# Fitting an antibody to a GIY-YIG nuclease

How does an antibody grip a surface where greasy side chains sit among charged ones? This site, on a GIY-YIG nuclease family protein from Bacteroidota, mixes hydrophobic and lysine-bearing strands with an acidic loop, so a binder has to cover the former while accommodating the charges. All structures and binding changes here come from computer prediction, with nothing measured in the lab.

The target: MEHYYVYIIQSEVDGSFYKGFTTDYLKRLAAHNAGLFTYTSRKIPWKLVYVEELPSTKEALQKEWM

The starting antibody Fv: VH: EVKLVESGGGLVKPGGSLKLSCAASGFDFDEYRMSWVRQTADKRLEWVASIIFDPLIYYSGSVKGRFTISRDIARNILYLQMSSLRSEDTAMYYCARITGGIIAEHYWGQGTLVTVSA VL: DVVVTQTPLSLPVSLGDQASISCRSSQSVDLSNINNTFEWYLQKPGQSPKLLIYKASNRASGVPDRFSGSGSGTDFTLKISRVEAEDLGVYYCFQHNLTRFTFGGGTKLEIK

Predicted complex (target, then binder):
Amino acid sequence: MEHYYVYIIQSEVDGSFYKGFTTDYLKRLAAHNAGLFTYTSRKIPWKLVYVEELPSTKEALQKEWM
Amino acid sequence: EVKLVESGGGLVKPGGSLKLSCAASGFDFDEYRMSWVRQTADKRLEWVASIIFDPLIYYSGSVKGRFTISRDIARNILYLQMSSLRSEDTAMYYCARITGGIIAEHYWGQGTLVTVSA
Amino acid sequence: DVVVTQTPLSLPVSLGDQASISCRSSQSVDLSNINNTFEWYLQKPGQSPKLLIYKASNRASGVPDRFSGSGSGTDFTLKISRVEAEDLGVYYCFQHNLTRFTFGGGTKLEIK
Repeated sequence: MEHYYVYIIQSEVDGSFYKGFTTDYLKRLAAHNAGLFTYTSRKIPWKLVYVEELPSTKEALQKEWM
Repeated sequence: EVKLVESGGGLVKPGGSLKLSCAASGFDFDEYRMSWVRQTADKRLEWVASIIFDPLIYYSGSVKGRFTISRDIARNILYLQMSSLRSEDTAMYYCARITGGIIAEHYWGQGTLVTVSA
Repeated sequence: DVVVTQTPLSLPVSLGDQASISCRSSQSVDLSNINNTFEWYLQKPGQSPKLLIYKASNRASGVPDRFSGSGSGTDFTLKISRVEAEDLGVYYCFQHNLTRFTFGGGTKLEIK
């Protein structure tokens, strides 16, 4: 069974936050810090500050998290 | 230019309620921790509440259960719903963007005065 | 919870004097962690607090080099090498992490 996570990272440059969804949050954090995403690449490095496993698969990922 | 403008302060009786607003401009509101900090007449500063993303919402012990921080992302407004107000809640309430990091940029509004008195 | 003790509460000075303000935290600060850091603010009458020092020793933009911060662990100091009239007001130390903020009780810097 594939597990989905919400994760929140914080920029060590200006303290701003980014929220994402993934099946592998450590790999996704590494990709952010490798500059693979335009939105987050300007504020590298990023630090993982929150992870929560979602209760179901794609339907939980469609929930708006505010 | 980052700008924070608080409103909604006033005089209220103990046990009453009041909702504060903070209009924010000049930045993407959903990227930053937003906070309420209050200053009492003796000039002491006290943190009240912070919000990043649901469920990352934090309250000081003195207000937990009585106050609710929330936001309207589309309108770029931060709120503080205050209930069961007490005389010790009398203070100037500041909206603030306070972050850490290598380059620390902190922004405060001008404050809105809340007076809780019989 | 974190407790931050700031001394002195009042600091009367003559212009040109050196001033020193101290804070002690009940929890150690790890300055390599942006979610466990220490800062200094100045609030002038009728104004909101303004950041002076972040990460214990880094001056914020526009802050003169007569301000210096130092310290690590639980003990932190702000020094002003030569006090000018524009430096008068209330100084606060400030420890914060992801989940909460803690301010020192403040130090009023005033002319004696």

Residues are numbered sequentially along each chain. Each variant is compared with the parent, the best design up to that point.

## 1. What does an acid do at heavy-chain 56?

L56D replaces a CDR-H2 leucine that rests against the target's Ile8 and Tyr50. The variant underperforms in silico, with no reliable docking arrangement. Burying a carboxylate against these side chains probably costs too much lost hydration.

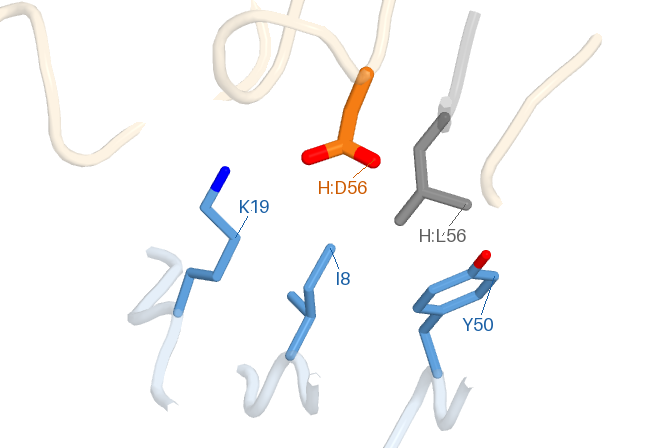
Heavy-chain L56D near Ile8, Lys19 and Tyr50, with the old side chain gray, the new one orange and target residues blue. Throughout, dashed lines are the polar contacts of just the one model drawn; the text goes by what most predictions agree on, which may be fewer bonds.

## 2. How does arginine fare at heavy-chain 100?

Gly100, in CDR-H3, makes a backbone-to-backbone hydrogen bond with target Gly15. With G100R, the design is less likely to bind, by the model, and its placement becomes uncertain. Backbones this close may leave little room for a long, charged side chain.

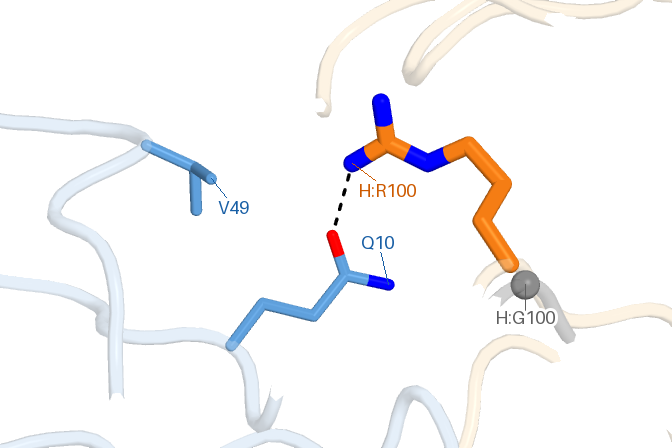
Heavy-chain G100R with target Gln10 and Val49.

## 3. What about tyrosine there?

Heavy-chain G100Y puts an uncharged ring on the same glycine that pairs with target Gly15. It scores below the parent, again without a convincing pose. Since charged and neutral replacements both suffer, bulk is the likelier problem.

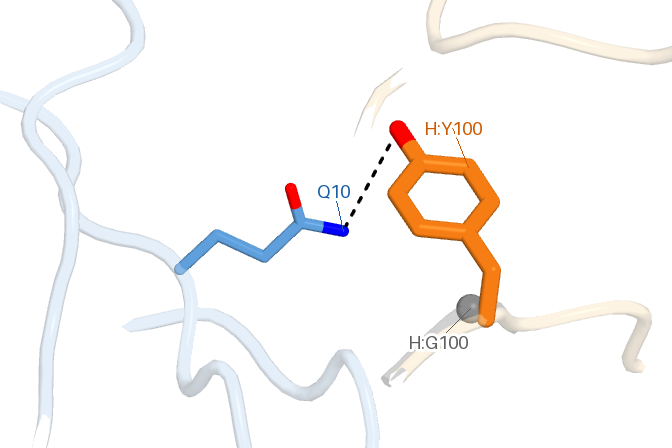
Heavy-chain G100Y with target Gln10.

## 4. What happens when all three heavy-chain loops change?

The swaps are E31D/F53K/G100A/I102L. Glu31 bonds to the target's Phe17 backbone and Tyr39, and forms a salt bridge with its Lys43. Phe53 lies against target Ile8, Phe17 and Lys19, while Gly100 and Ile102 pair with the backbone of the target's acidic loop.

The variant comes out ahead in the prediction and becomes the parent. Asp31 retains only the Phe17 bond, and Ala100 and Leu102 preserve their backbone pairing. Lys53 lies along target Phe17, Tyr18 and Lys19, and heavy-chain Asp54 gains a backbone hydrogen bond to Lys19. No single swap can take the credit, but the salt bridge appears dispensable.

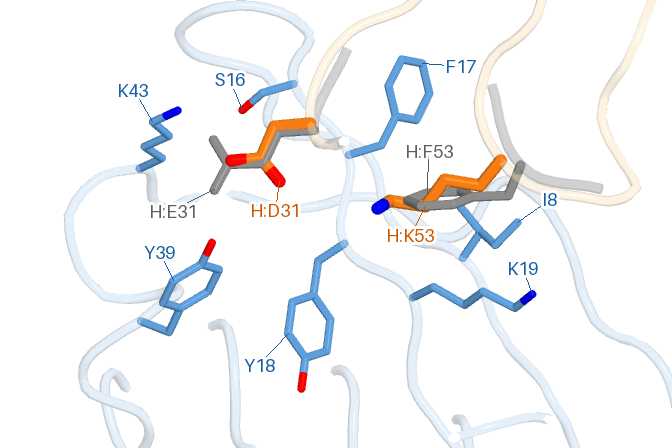
Heavy-chain F53K and E31D with target Ile8, Ser16, Phe17, Tyr18, Lys19, Tyr39 and Lys43.

## 5. Does light-chain 38 matter?

F38L shrinks a CDR-L1 residue that has no lasting contact with the target. This variant outperforms the parent in silico and is carried forward. Leu38 makes no steady contact either, and light-chain Ile34 comes away from target Glu12. The contacts do not explain the gain.

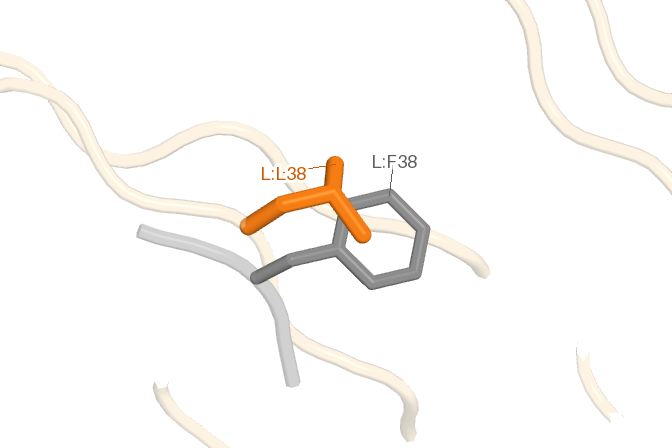
Heavy and light chains aside from the swap site are not the focus here: the close-up shows light-chain F38L, with no target residue near enough to draw.

## 6. And light-chain 100?

R100Q removes a positive charge from CDR-L3, at another position that stays off the target. The design falls behind in the prediction. Glutamine is likewise out of steady contact, so any cause is presumably indirect.

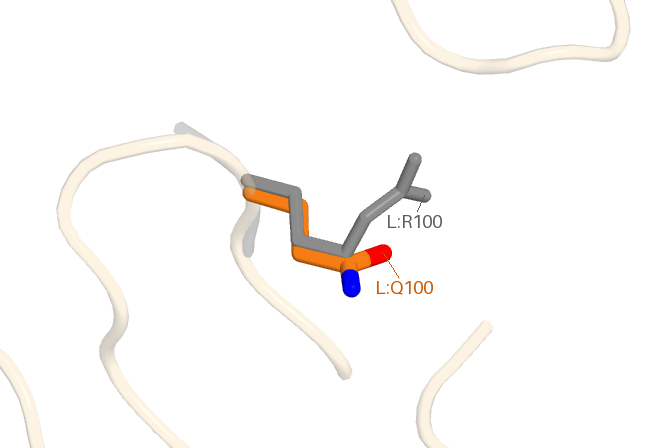
Light-chain R100Q, with no target residue near enough to draw.

## 7. How does tryptophan sit at heavy-chain 102?

L102W enlarges a leucine that leans on target Val13 and hydrogen-bonds, backbone to backbone, with Glu12 and Val13. It scores far below the parent. Trp102 touches Glu12, as light-chain Ile34 again does, but its backbone bonds and Val13 contact are gone. The large ring probably pushes the paired loops out of register.

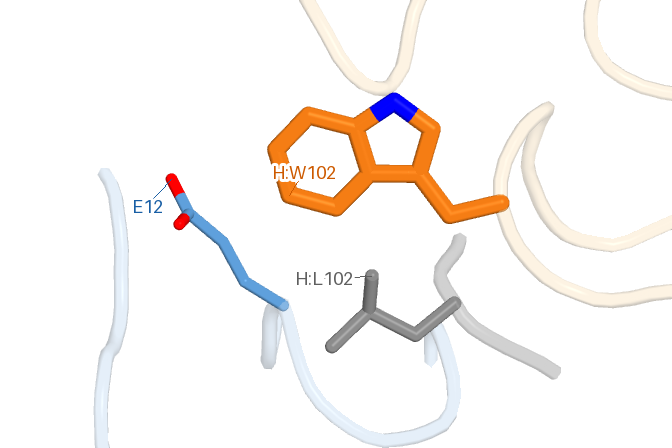
Heavy-chain L102W beside target Glu12, with the old binder overlaid on the new pose.

## 8. What does arginine do at light-chain 33?

N33R replaces an asparagine that hydrogen-bonds to target Lys47. By the model, the variant is much less likely to bind. The bond gives way to two neighboring positive charges, whose repulsion plausibly adds to the loss.

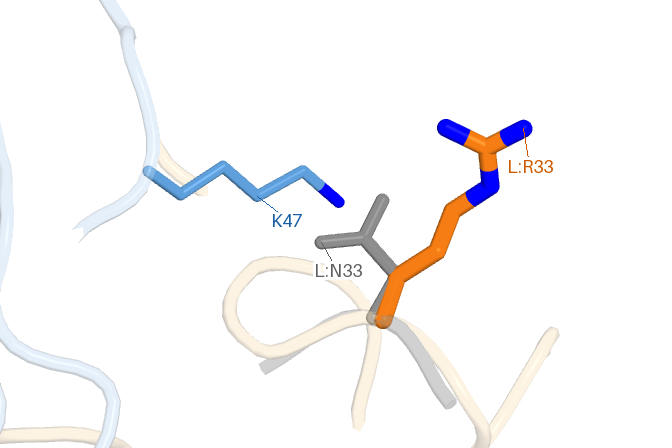
Light-chain N33R with target Lys47.

## 9. Ring or branch at heavy-chain 103?

Ile103 meets target Val13 through both a backbone hydrogen bond and side-chain packing. I103F underperforms in silico. The bond survives but the packing does not, suggesting that a branched aliphatic group fits this valine better than a flat ring.

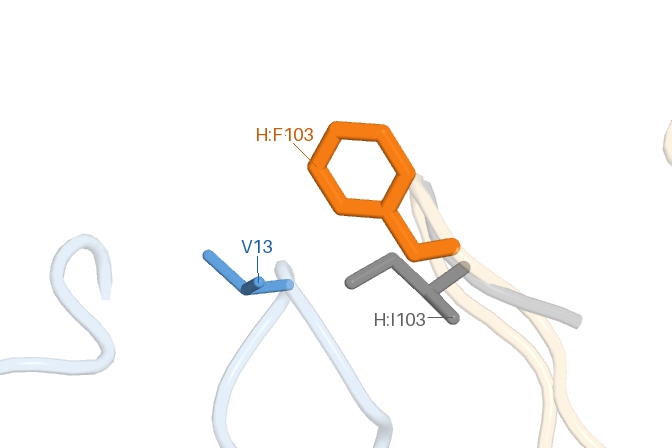
Heavy-chain I103F with target Val13.

## 10. Can histidine stand in at heavy-chain 32?

Y32H changes a CDR-H1 tyrosine that hydrogen-bonds to target Asp14 and rests on Ser16. The prediction puts it far behind. His32 still touches Ser16 but loses the Asp14 bond, probably because it lacks tyrosine's reach. Fresh contacts from heavy-chain Ile103 to target Asp14 and light-chain Ile34 to target Glu12 do not compensate.

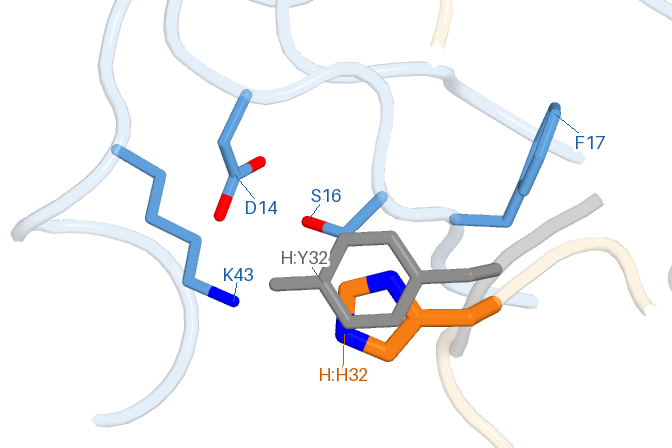
Heavy-chain Y32H with target Asp14, Ser16, Phe17 and Lys43.

## 11. What if both chains change together?

Heavy-chain Y32N/G101S joins light-chain I34F/L98G. Tyr32 holds target Asp14, and Gly101 grazes Glu12 and Val13. Ile34 sits against target Gln10 and Lys47, and Leu98 against Phe17.

The variant scores far below the parent and has no dependable pose. Removing the tyrosine and stripping away the leucine side chain could both hurt, though their effects cannot be separated.

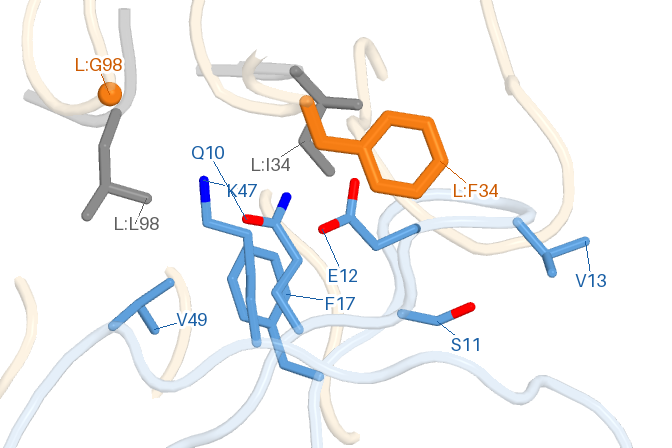
Light-chain I34F/L98G overlaid on the parent's pose, with target Gln10, Ser11, Glu12, Val13, Phe17, Lys47 and Val49.

## 12. How does a set with proline at heavy-chain 100 fare?

Heavy-chain D31N/L56D/A100P comes with light-chain I34L. Asp31 and Ala100 bond to the backbone of target Phe17 and Gly15, respectively. Leu56 covers target Ile8 and Tyr50, and Ile34 touches Gln10 and Lys47.

This design underperforms badly in silico, with no trustworthy placement. L56D was already unfavorable alone, and proline, which has no backbone NH, may disturb the Gly15 pairing.

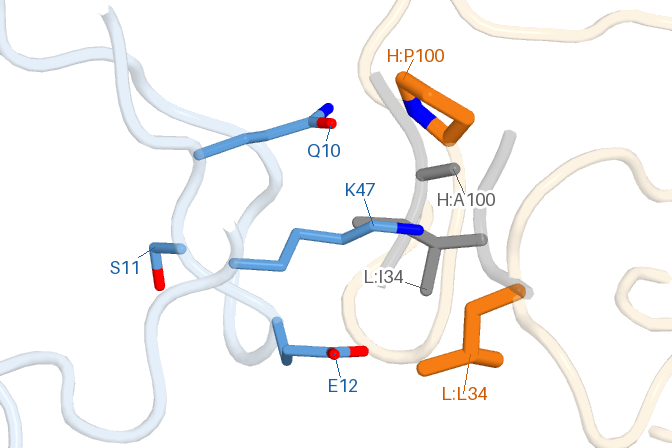
Light-chain I34L and heavy-chain A100P overlaid on the parent's pose, with target Gln10, Ser11, Glu12 and Lys47.

## 13. What about a set with prolines in both chains?

Heavy-chain Y32L/I52P/G101D is combined with light-chain N35P. Tyr32 and Asn35 hydrogen-bond to target Asp14 and Gln10, respectively, while Ile52 rests on Phe17 and Gly101 brushes the acidic loop.

The model rates it much less likely to bind and cannot place it confidently. Lost hydrogen-bonding groups, constrained backbones and an acid near target Glu12 are all possible causes.

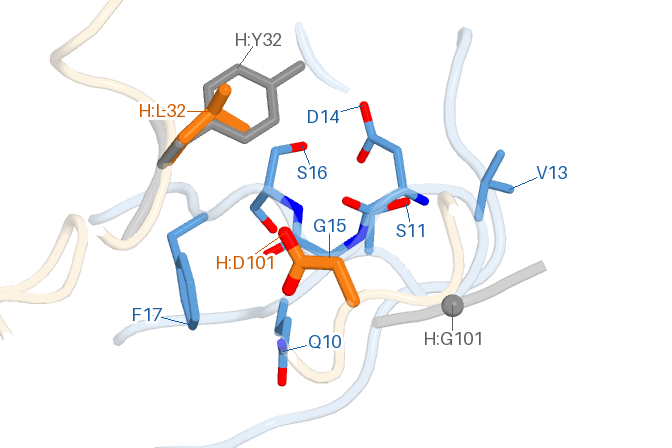
Heavy-chain Y32L/G101D overlaid on the parent's pose, with target Gln10, Ser11, Val13, Asp14, Gly15, Ser16 and Phe17.

## 14. What does a set with two new charges do?

Here heavy-chain Y32K/T99P/G101E accompanies light-chain L98I. Tyr32 bonds to target Asp14, Thr99 and Gly101 skim the same loop, and Leu98 touches target Phe17.

The variant comes out far behind in the prediction, docked differently. Glu101 forms a salt bridge with target Lys19, and Ile98 meets Ile8, Phe17, Val49 and Tyr50. Lys32 only grazes target Glu52, and Pro99 has no steady partner. The new contacts apparently cannot replace the original arrangement.

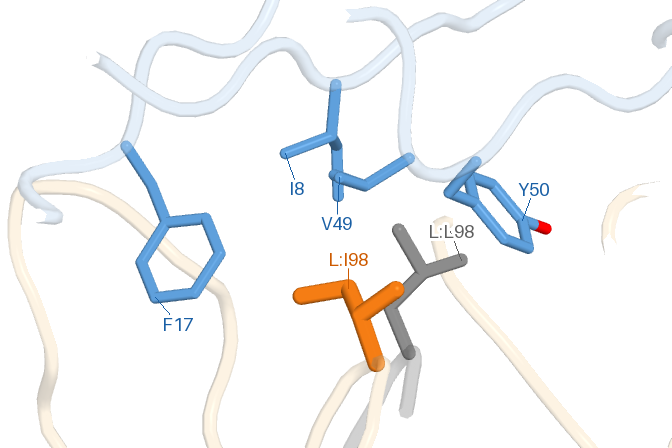
Light-chain L98I with target Ile8, Phe17, Val49 and Tyr50, the old binder overlaid on the new pose.

## 15. Lysine or isoleucine at heavy-chain 53?

K53I replaces the lysine lying along target Phe17, Tyr18 and Lys19. It scores well below the parent, a large drop. Ile53 trades Tyr18 for Ile8, and heavy-chain Asp54 loses its bond to Lys19. Lysine's long, flexible stem may follow this strand better, which would isolate reach as more useful here than greasiness.

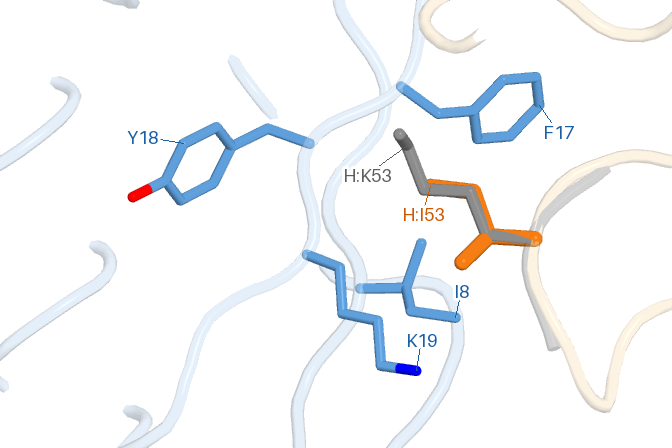
Heavy-chain K53I with target Ile8, Phe17, Tyr18 and Lys19.

## 16. What does leucine do at heavy-chain 33?

R33L changes an arginine that only brushes target Phe17. The variant is less likely to bind, by the model. Leucine's contact is just as faint, and light-chain Leu98 picks up target Val49, so the contacts offer no clear reason.

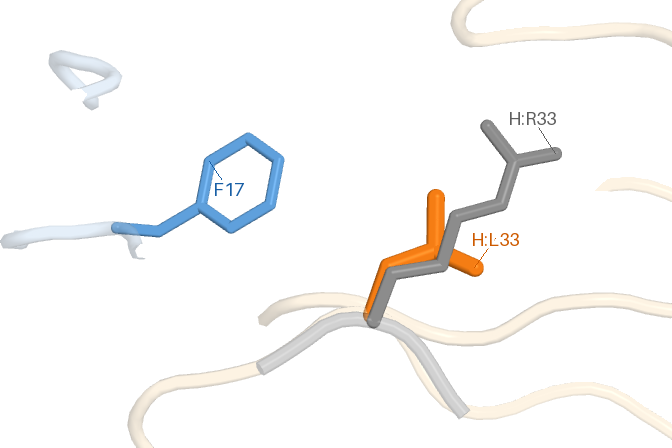
Heavy-chain R33L with target Phe17.

## 17. Hydroxyl or methyl at heavy-chain 99?

T99V keeps the shape of a threonine now in light contact with target Asp14. It underperforms the parent in silico, with valine merely skimming Asp14 and Gly15. Threonine hydrogen-bonded to the Asp14 backbone in the starting design, so a polar group may suit this spot.

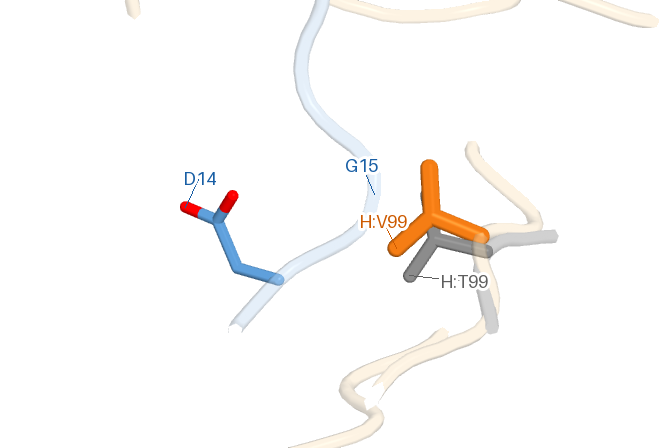
Heavy-chain T99V with target Asp14 and Gly15.

## 18. Proline or isoleucine at heavy-chain 55?

P55I replaces a CDR-H2 proline resting on target Tyr50. The variant scores above the parent and is kept. Ile55 reaches target Ile8, Lys19, Tyr50 and Trp65, while heavy-chain Lys53 adds target Ile8 and heavy-chain Asp31 packs against target Tyr39. Fuller hydrophobic coverage probably explains the gain. Heavy-chain Asp54 loses its Lys19 bond here too, so that bond seems optional.

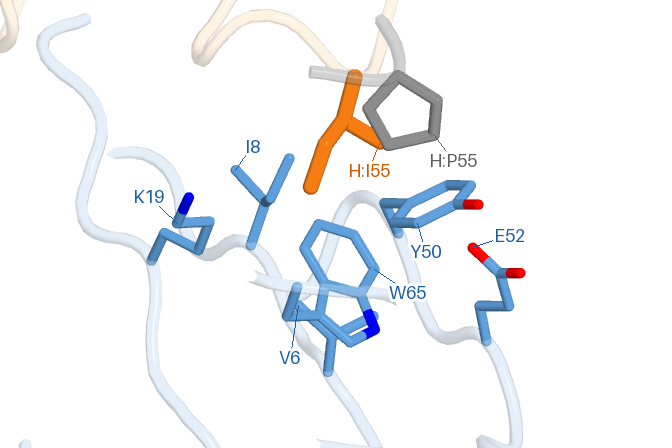
Heavy-chain P55I with target Val6, Ile8, Lys19, Tyr50, Glu52 and Trp65.

## The design that results

The best design carries heavy-chain E31D/F53K/P55I/G100A/I102L and light-chain F38L. It scores far above the start, with a confidently predicted interface.

Its sequence: VH: EVKLVESGGGLVKPGGSLKLSCAASGFDFDDYRMSWVRQTADKRLEWVASIIKDILIYYSGSVKGRFTISRDIARNILYLQMSSLRSEDTAMYYCARITAGLIAEHYWGQGTLVTVSA VL: DVVVTQTPLSLPVSLGDQASISCRSSQSVDLSNINNTLEWYLQKPGQSPKLLIYKASNRASGVPDRFSGSGSGTDFTLKISRVEAEDLGVYYCFQHNLTRFTFGGGTKLEIK

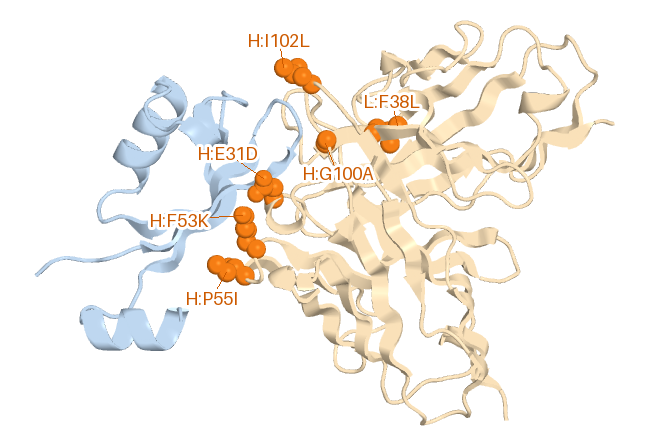
The final complex, target pale blue and binder pale orange, with side chains that differ from the start as orange spheres.

## What does this target want?

The predictions favor aliphatic side chains at heavy-chain 55 and 56, covering target Ile8, Tyr50 and Trp65, with lysine at heavy-chain 53 along the adjacent strand. Target Phe17 is met by heavy-chain Ile52, the heavy-chain Asp31 backbone and light-chain Leu98.

Along the target's Glu12 to Gly15 loop, they favor backbone pairing, with a small residue at heavy-chain 100 and branched aliphatics at 102 and 103. Heavy-chain Tyr32 supplies a hydrogen bond to target Asp14, and light-chain Asn33 and Asn35 offer neutral partners for target Lys47 and Gln10.

They disfavor bulky replacements in CDR-H3, an acid on the hydrophobic patch, a positive charge beside target Lys47 and a shorter side chain at heavy-chain 32. Even residues with little contact matter in the model, which prefers heavy-chain Arg33 and Thr99 and light-chain Leu38 and Arg100 over the alternatives tried.